Minibinder variants against an Arcobacteraceae outer membrane protein

The surface covered by the binder was largely nonpolar, made up of the target's N-terminal helix, a face of its beta sheet and its C-terminal end. The target was an outer membrane protein beta-barrel domain-containing protein from Arcobacteraceae. All structures and binding changes described here were predicted by a computational model, and none was observed experimentally.

Target sequence: MMKKSLLAFSAVSLLSSIYANDFDTKVYVGATSGKLDGERYNQFGVGYTANTKFDNDILLGFGNSVYYGEVTSNRSATTVDLDLRVGYELLRDLTAYAIGTGVYQYYDNSSATGLGYGGSLEYKFTRNFALEGTYKTVDMEHNSHKYDYDTTNLAVKFSY

Starting binder, 63 residues in three helices: SRRERRIHRRMFRRLLRRLEELIDADDSPETIAEAIFIMGLIGAILKKEPELREEFAEFVARI

Co-folded model of the target and the binder:
């Protein structure tokens, strides 16, 4: 099943990030306003990001999330994102990211995949908490049918 | 601190056991979300306790 492969890939990616450089991992909870093939719906979910910052204030990182929401009253979607992140520290507390994303979506007993990109701003308002807003646009495909999946996300991130 | 190291090791092993269970569990949104969140927590612990990174690598090799 797809879940085992997805989780294994996520674990390998996390492991690679940990060994590459000194890194910062945050877990988060968030909400997304998504537009799925013209249909707008809300999602809630969790995820993590693992980033490393170089001496020139550029960051490289990885993210993984799962969001769940009802698209219609009797149909729900589960969406898993795998992100590659390139960031730049604009200010001591403010970082911007460019994001490449791979998306797996399970909706109404059917699955779709997609590739997309986006950007985010992360504001660290304490040593342990940050707020991140993210916009992504994803080209989805299911059985040769292509459609857009656009999201606006807000997440509260925690660093231990 | 010795106390922090002991706590982190206990948490890491508990989280790893739970993650292993979730990988073999059904494909519900709940199991996927818990697994992803646990991976994030493991990553945070591995930053604090580098010696546990090899244990995680061994776990990853088994799945």
């Amino acid at each position: 099943m797809m879940k085992k492969s997805l989780l294994a890939f996520s674990a390998v990616s996390l492991l690679s990030s940990i060994y590459a450089n000194d890194f910062d991992t945050k877990v988060y909870v968030g909400a997304t306003s998504g537009k799925l093939d013209g249909e707008r719906y809300n999602q809630f979910g969790v995820g993590y990001t693992a980033n490393t910052k170089f001496d020139n204030d550029i960051l490289l990182g990885f993210g993984n999330s799962v969001y769940y929401g009802e698209v219609t009253s009797n149909r729900s979607a589960t969406t898993v994102d795998l992100d590659l992140r390139v960031g730049y520290e604009l200010l001591r507390d403010l970082t911007a990211y460019a994001i490449g994303t791979g998306v797996y979506q399970y909706y109404d007993n059917s699955s779709a995949t997609g590739l997309g990109y986006g950007g985010s701003l992360e504001y660290k308002f304490t040593r342990n908490f940050a707020l991140e807003g993210t916009y992504k646009t994803v080209d989805m495909e299911h059985n040769s049918h292509k459609y857009d999946y656009d999201t606006t996300n807000l997440a509260v991130k925690f660093s231990y | 601190s010795r106390r922090e190291r002991r706590i982190h090791r206990r948490m890491f092993r508990r989280l790893l056991r739970r993650l292993e269970e979730l990988i073999d569990a059904d494909d519900s949104p709940e199991t996927i979300a818990e697994a992803i969140f646990i991976m994030g927590l493991i990553g945070a612990i591995l930053k604090k306790e580098p010696e546990l990174r090899e244990e995680f690598a061994e776990f990853v090799a088994r799945i």

Binder helix 2 lay across the sheet, helix 3 followed the target's helix, and helix 1 reached both ends of the target chain. A script chose the mutations and applied them to the baseline, meaning the best design so far.

Relative to the starting baseline, Ile36 to Gln was predicted to bind worse. In helix 2, Ile36 had rested on target Tyr48, Asn64, Ser65 and Val66, whereas the variant could not be placed with confidence. An amide may have been a poor exchange for a hydrocarbon covering this part of the sheet. The mutation was dropped.

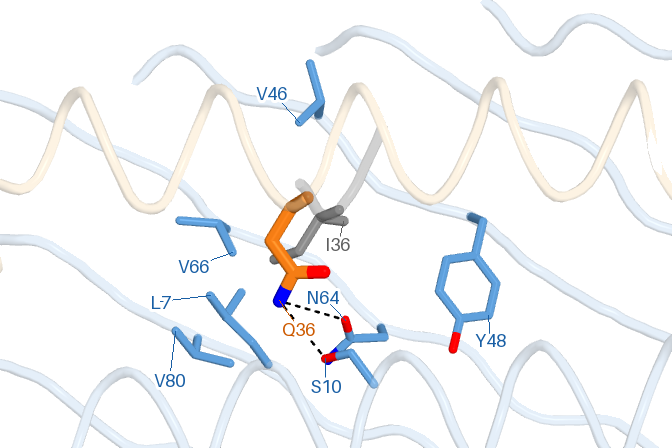
Ile36 to Gln, with the old side chain gray, the new one orange, and target residues including Tyr48, Asn64 and Val66 blue. Only one of the repeated predictions is pictured each time, with dashes for its possible hydrogen bonds; a bond that most other predictions lack is treated as absent in the text.

The Phe56 to His substitution was predicted to enhance affinity greatly. Phe56, in helix 3, had touched target Leu14 and Leu15, and histidine kept only Leu15. Binder Asp26, Met39 and Leu46 also lost their respective contacts with target Lys3, Leu7 and Ile18, so the contacts did not explain the gain. This variant became the baseline.

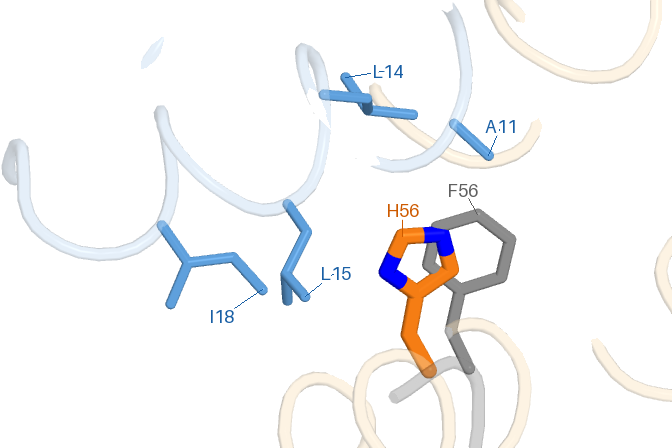
Phe56 to His beside target Leu14, Leu15 and Ile18.

Arg53 to Ala with His56 to Asp was predicted to disfavor complex formation strongly. In helix 3, Arg53 had grazed target Asp22 and His56 had met target Leu15. No reliable arrangement emerged for the variant. A carboxylate beside leucine could have been costly, but the two effects were not separated, and neither mutation was kept.

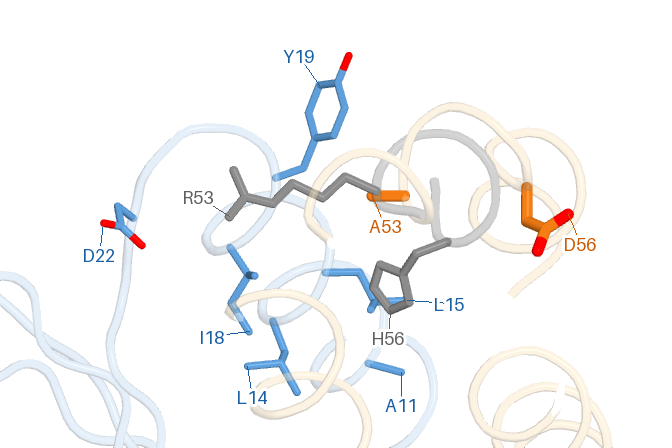
Arg53 to Ala and His56 to Asp near target Leu15, Ile18 and Asp22.

The next change was Met39 to Arg, and the binder's modelled hold became far looser. Met39 had reached from helix 2 to target Ala11 and Tyr48, linking the target's helix and sheet. With arginine, the binder's position was uncertain, suggesting that this particular baseline could not accommodate a long, charged side chain there. The baseline stood.

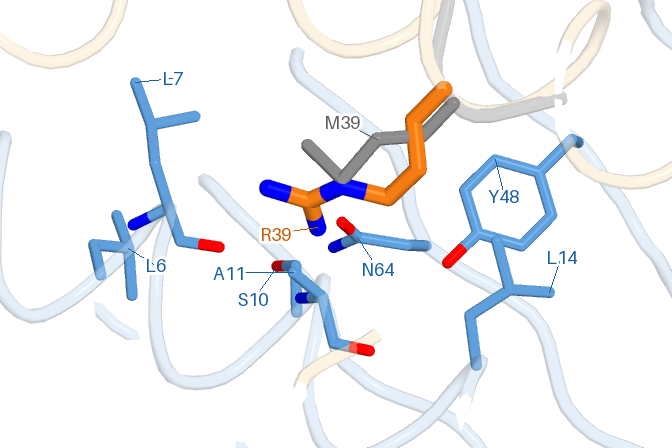
Met39 to Arg, laid onto the earlier design's pose, near target Ser10, Ala11 and Tyr48.

There was reason to expect that Lys48 to Phe made binding much weaker. Lys48, in helix 2, had lain against target Tyr160, and the variant gave no dependable structure. Lysine offers both a flexible hydrocarbon stem and a positive tip, which may suit the target's C terminus better than a rigid ring. Lysine stayed.

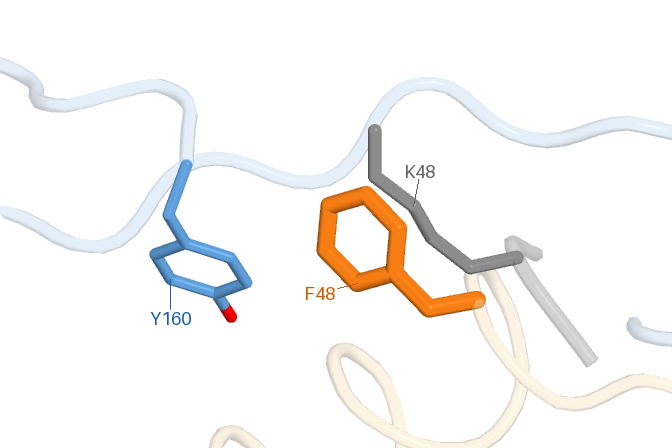
Lys48 to Phe beside target Tyr160.

Compared with the baseline, His8 to Trp was predicted to bind far worse. From helix 1, His8 had both touched and hydrogen-bonded to target Tyr160. The variant had no convincing placement, perhaps because the larger indole could not reproduce that geometry. It was set aside.

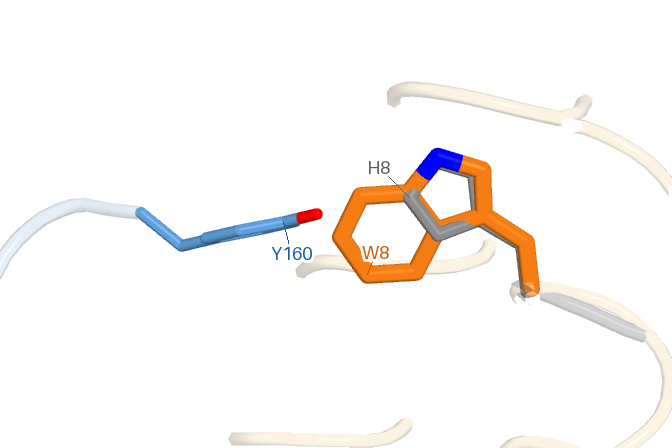
His8 to Trp, laid onto the earlier design's pose, beside target Tyr160.

The combined substitutions Ala25 to Asn, Ile36 to Glu and Met39 to Leu sharply reduced computed affinity. Loop residue Ala25 had lacked a steady partner, while Ile36 had covered the sheet around target Tyr48 and Val66, and Met39 had met target Ala11 and Tyr48. The new contacts could not be assigned. Burying a charge at position 36 was a plausible cause, though not isolated, and all three mutations were dropped.

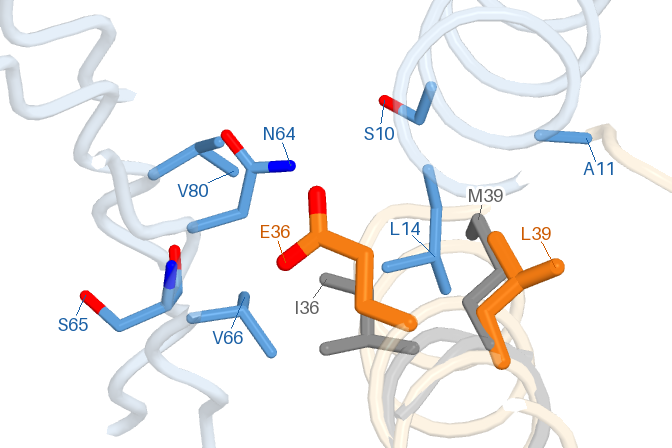
Ile36 to Glu and Met39 to Leu near target Ala11, Asn64 and Val66.

Gly40 to Ser with Lys48 to Phe likely disfavored complex formation, by a large predicted margin. Gly40, in helix 2, had sat just within reach of target Thr25, Val27 and Tyr48, and the variant yielded no trustworthy complex. Replacing the lysine beside target Tyr160 had already been very costly alone, so little could be learned about serine. The baseline was unchanged.

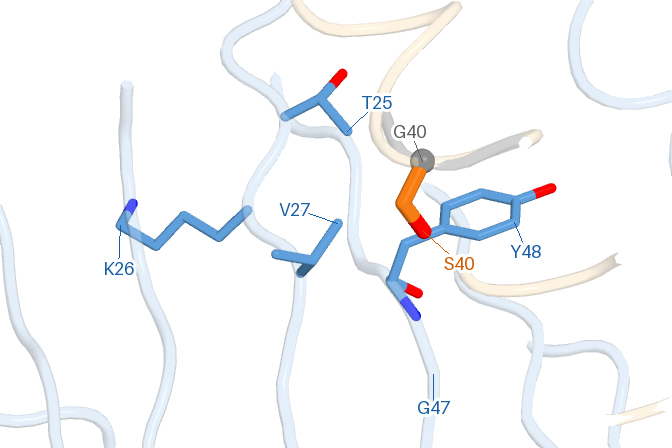
Gly40 to Ser, laid onto the earlier design's pose, near target Thr25, Val27 and Tyr48.

With Asp24 changed to Leu, the predicted hold on the target was far looser. Asp24, in helix 1, had only brushed target Lys4, yet the variant could not be positioned reliably. Lost charge attraction or an exposed leucine might have mattered, but so light a contact did not explain the size of the effect. Aspartate stayed.

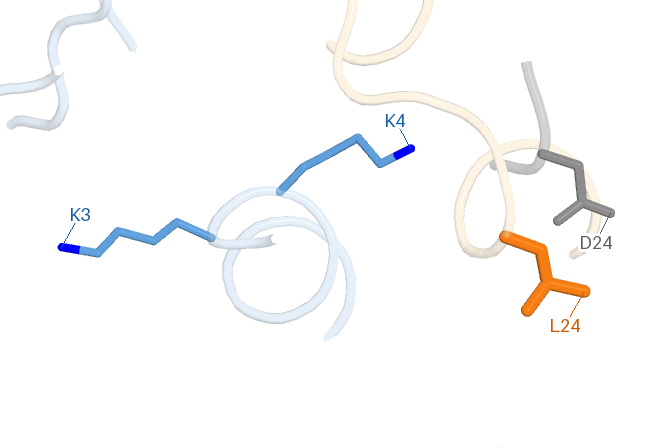
Asp24 to Leu near target Lys3 and Lys4.

There was reason to expect that Ile32 to Met with Ala44 to Gln made binding stronger. Both lay in helix 2. Ile32 had touched target Val66, and the longer methionine also reached target Leu7 and Val80. Ala44 had scarcely met target Thr25, whereas glutamine hydrogen-bonded to the backbone of target Thr25 and Phe158 and lay against target Thr25, Ser159 and Tyr160. Binder Lys48 also gained a hydrogen bond to the backbone of target Tyr160. Either the wider nonpolar coverage or the amide bridging two strands could have helped, and both mutations entered the baseline.

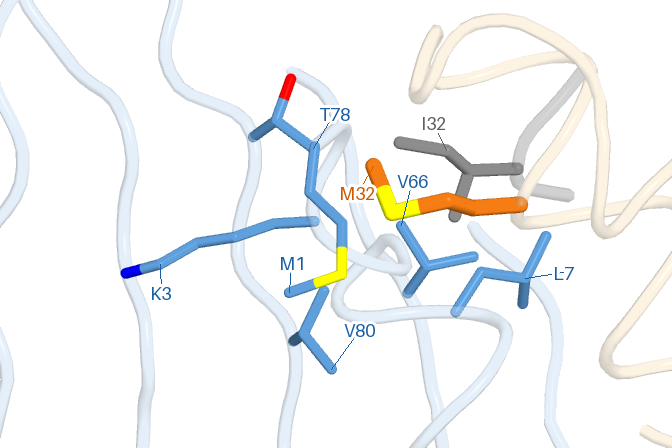
Ile32 to Met among target Leu7, Val66 and Val80.

Relative to that baseline, Met39 to Arg, His56 to Phe and Ile63 to Gln together were predicted to bind better. The binder shifted on the target. Met39 had touched target Ala11, Leu15 and Tyr48, while arginine lay against target Tyr48 and Ser10 and hydrogen-bonded to that serine's side chain and backbone. The restored Phe56 met target Leu7 and Leu14 in place of Leu15. Terminal residue 63 traded contact with target Val12 for a backbone hydrogen bond to target Lys4.

Elsewhere, the backbones of binder Leu22 and Ala25 gained hydrogen bonds to target Lys3, binder Ile23 met target Lys4, and binder Lys47 lost a salt bridge to target Asp22. Arg39 alone had been very unfavorable and His56 had earlier beaten phenylalanine, so their value apparently depended on the surrounding sequence and pose. All three mutations were carried forward, with none singled out for credit.

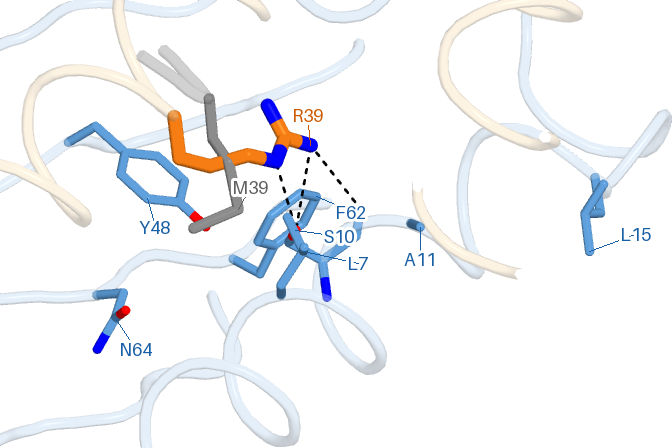
Met39 to Arg near target Ser10, Ala11 and Tyr48.

The substitutions Ala25 to Glu, Met32 to Gln and Phe37 to Ile greatly reduced predicted affinity. Residue 25 lost its backbone bond to target Lys3 and only grazed target Met2. Met32 had touched target Met2, Lys3, Val66 and Val80, but glutamine kept only Val66. Residue 37 kept target Val46 and lost target Val27. The binder also shifted, and its His8 no longer hydrogen-bonded to target Tyr160. The loss of contacts with the target's N terminus may have unsettled the whole interface. None of the mutations was kept.

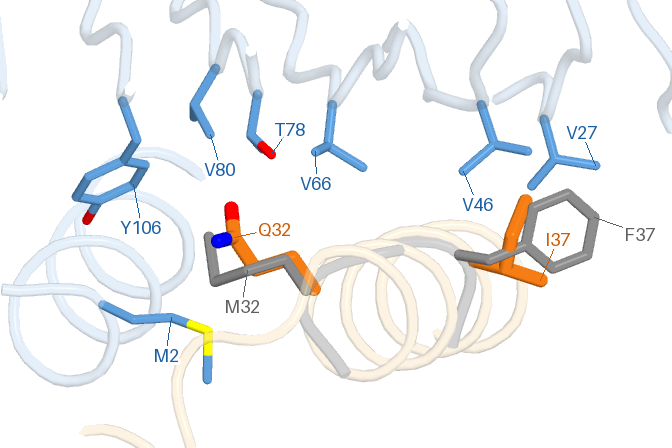
Met32 to Gln and Phe37 to Ile near target Val27, Val46, Val66 and Val80.

Phe37 to Ile alone was predicted to leave complex formation largely unaffected. Both side chains reached from helix 2 to target Val27 and Val46, although binder Val60 lost target Ala11. An aromatic ring seemed unnecessary for covering the two valines, which pointed to the other mutations, or the combination, as the source of the preceding loss. The baseline kept Phe37.

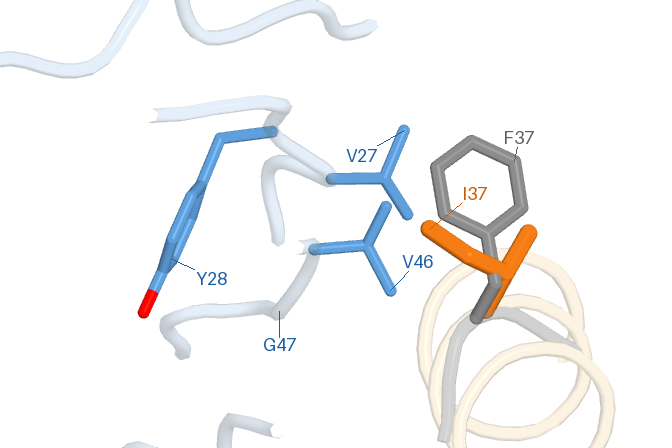
Phe37 to Ile beside target Val27 and Val46.

The next changes were Arg39 to Ser and Arg53 to Asn, and the computed hold was looser. Ser39 still touched target Tyr48 but made no hydrogen bonds to target Ser10. Arg53 had lain on target Leu14 and formed a salt bridge with target Asp22, whereas asparagine met target Ile18. Binder Phe56 also moved from target Leu7 to Leu15. The shorter side chains presumably could not reach the arginines' polar partners, and both arginines stayed.

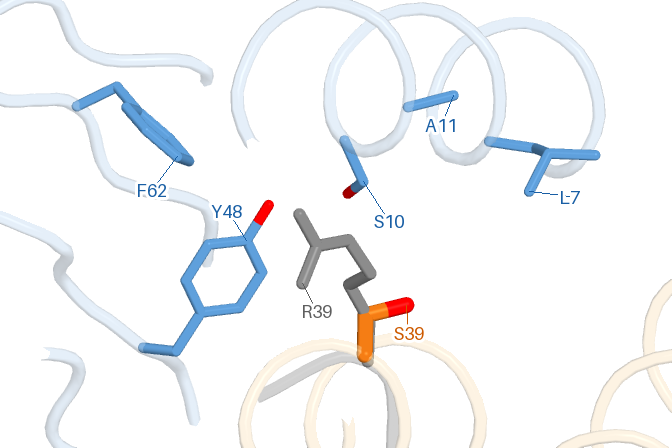
Arg39 to Ser near target Ser10 and Tyr48.

There was reason to expect that Ile36 to Gln, Gly43 to Ala and Gln44 to Met made binding much weaker. No credible placement was found for this helix 2 variant. It repeated an unfavorable mutation over the sheet, added a methyl group where Gly43 had skimmed target Thr25, and removed the amide that had bonded to target Thr25 and Phe158. Any of these could have contributed, and all were dropped.

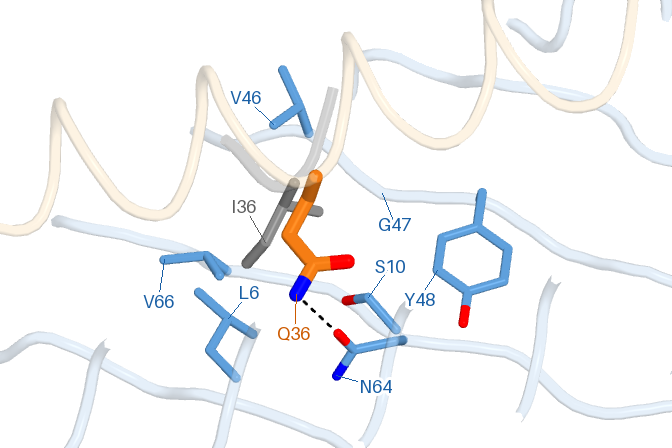
Ile36 to Gln near target Gly47, Tyr48, Asn64 and Val66.

Relative to the baseline, Val60 to Ile was predicted to bind about the same. Both residues reached from helix 3 to target Leu7 and Ala11, so the extra carbon seemed to fit without finding a new partner. Valine was retained.

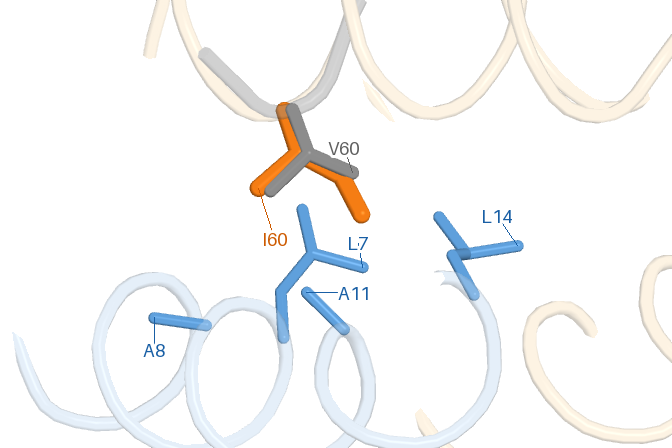
Val60 to Ile beside target Leu7 and Ala11.

The substitutions Ile36 to Asn, Arg39 to Phe and Phe59 to Ile reduced modelled affinity by a wide margin. Asn36 lost target Gly47 and Ser65 while picking up target Leu6. Phe39 touched target Leu7, Ser10, Leu14 and Tyr48 but could not supply arginine's hydrogen bonds. Residue 59, in helix 3, lost a faint contact with target Leu7. The new nonpolar contacts apparently did not offset the lost bonds and a polar residue at 36. The baseline stood.

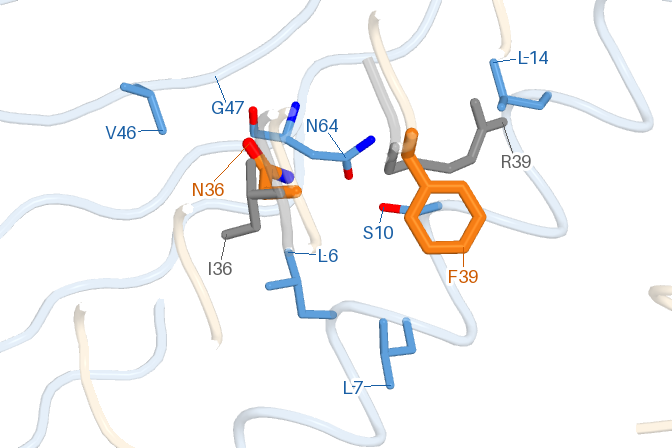
Ile36 to Asn and Arg39 to Phe near target Leu6, Leu7, Ser10 and Asn64.

Ile23 to Tyr was expected to disfavor complex formation. Ile23, in helix 1, had rested on target Lys4, while tyrosine met target Leu6 and hydrogen-bonded to target Ser10. Meanwhile, target Lys3 lost its hydrogen bond to binder Leu22, its salt bridge to binder Asp27 and its contact with binder Met32. The new bond was probably worth less than that network, and isoleucine stayed.

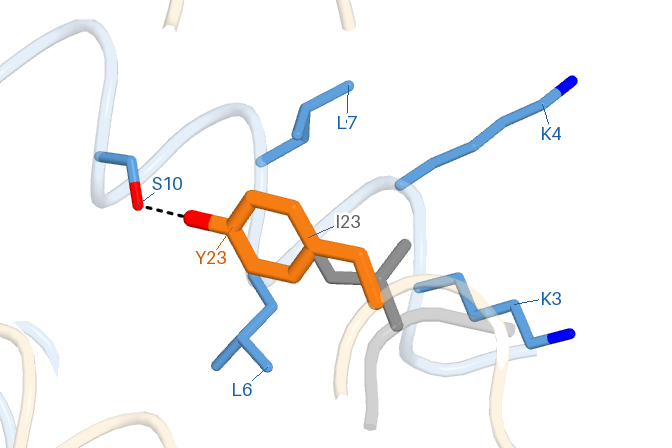
Ile23 to Tyr among target Lys3, Lys4, Leu6 and Ser10.

With Lys47 changed to Arg, the predicted hold was neither appreciably tighter nor looser. Either side chain extended from helix 2 to touch target Asp24 and form a salt bridge, suggesting that the positive charge mattered more than its shape. Lysine was retained.

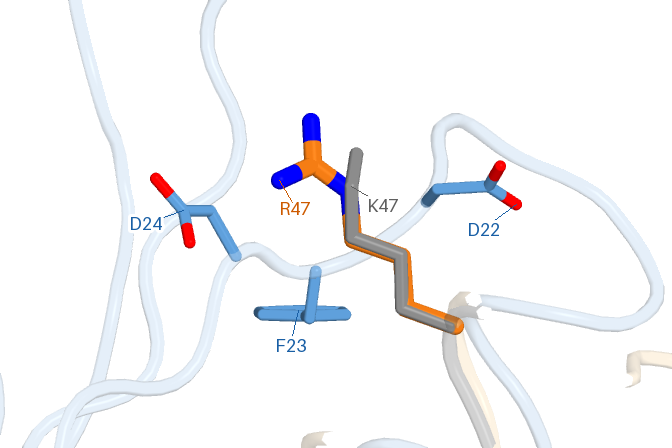
Lys47 to Arg near target Asp22, Phe23 and Asp24.

The best design overall carried Ile32 to Met, Met39 to Arg, Ala44 to Gln and Ile63 to Gln, with position 56 back at phenylalanine. It was predicted to bind far better than the start, and its interface was modelled with confidence.

Final binder: SRRERRIHRRMFRRLLRRLEELIDADDSPETMAEAIFIRGLIGQILKKEPELREEFAEFVARQ

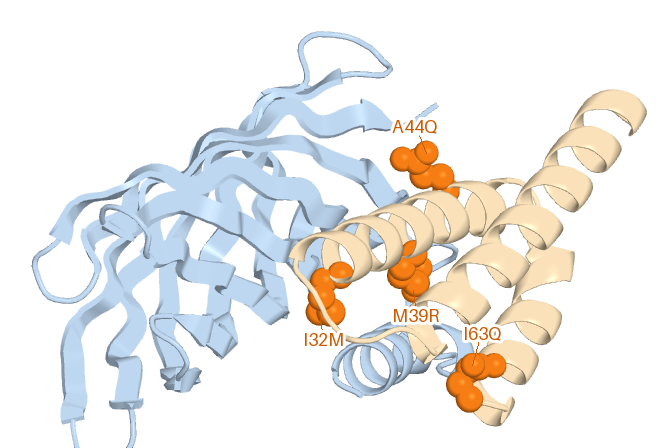
The whole final complex, with the target pale blue, the binder pale orange and side chains that differ from the start as orange spheres.

The predictions favored a binder whose helix 2 laid nonpolar side chains on the target's sheet: methionine at 32 by target Val66 and Val80, isoleucine at 36 by target Tyr48, and phenylalanine or isoleucine at 37 by target Val27 and Val46. Around this core they favored long polar side chains with definite partners, namely Gln44 for the backbone of target Thr25 and Phe158, lysine or arginine at 47 for target Asp24, Arg53 for target Asp22 and, in the final setting, Arg39 for target Ser10. Support for positions 32, 44 and 53, and for Arg39, came only from combined mutations. Binder His8 and Lys48 held target Tyr160, while Phe56 and valine or isoleucine at 60 covered the target's helix.

The predictions argued against polar or charged residues at binder position 36, tryptophan at 8, phenylalanine at 48, leucine at 24, and changes such as tyrosine at 23 that disturbed the final network around target Lys3. Preferences at 39 and 56 appeared to depend on context, so those positions were best judged together with the rest of the binder.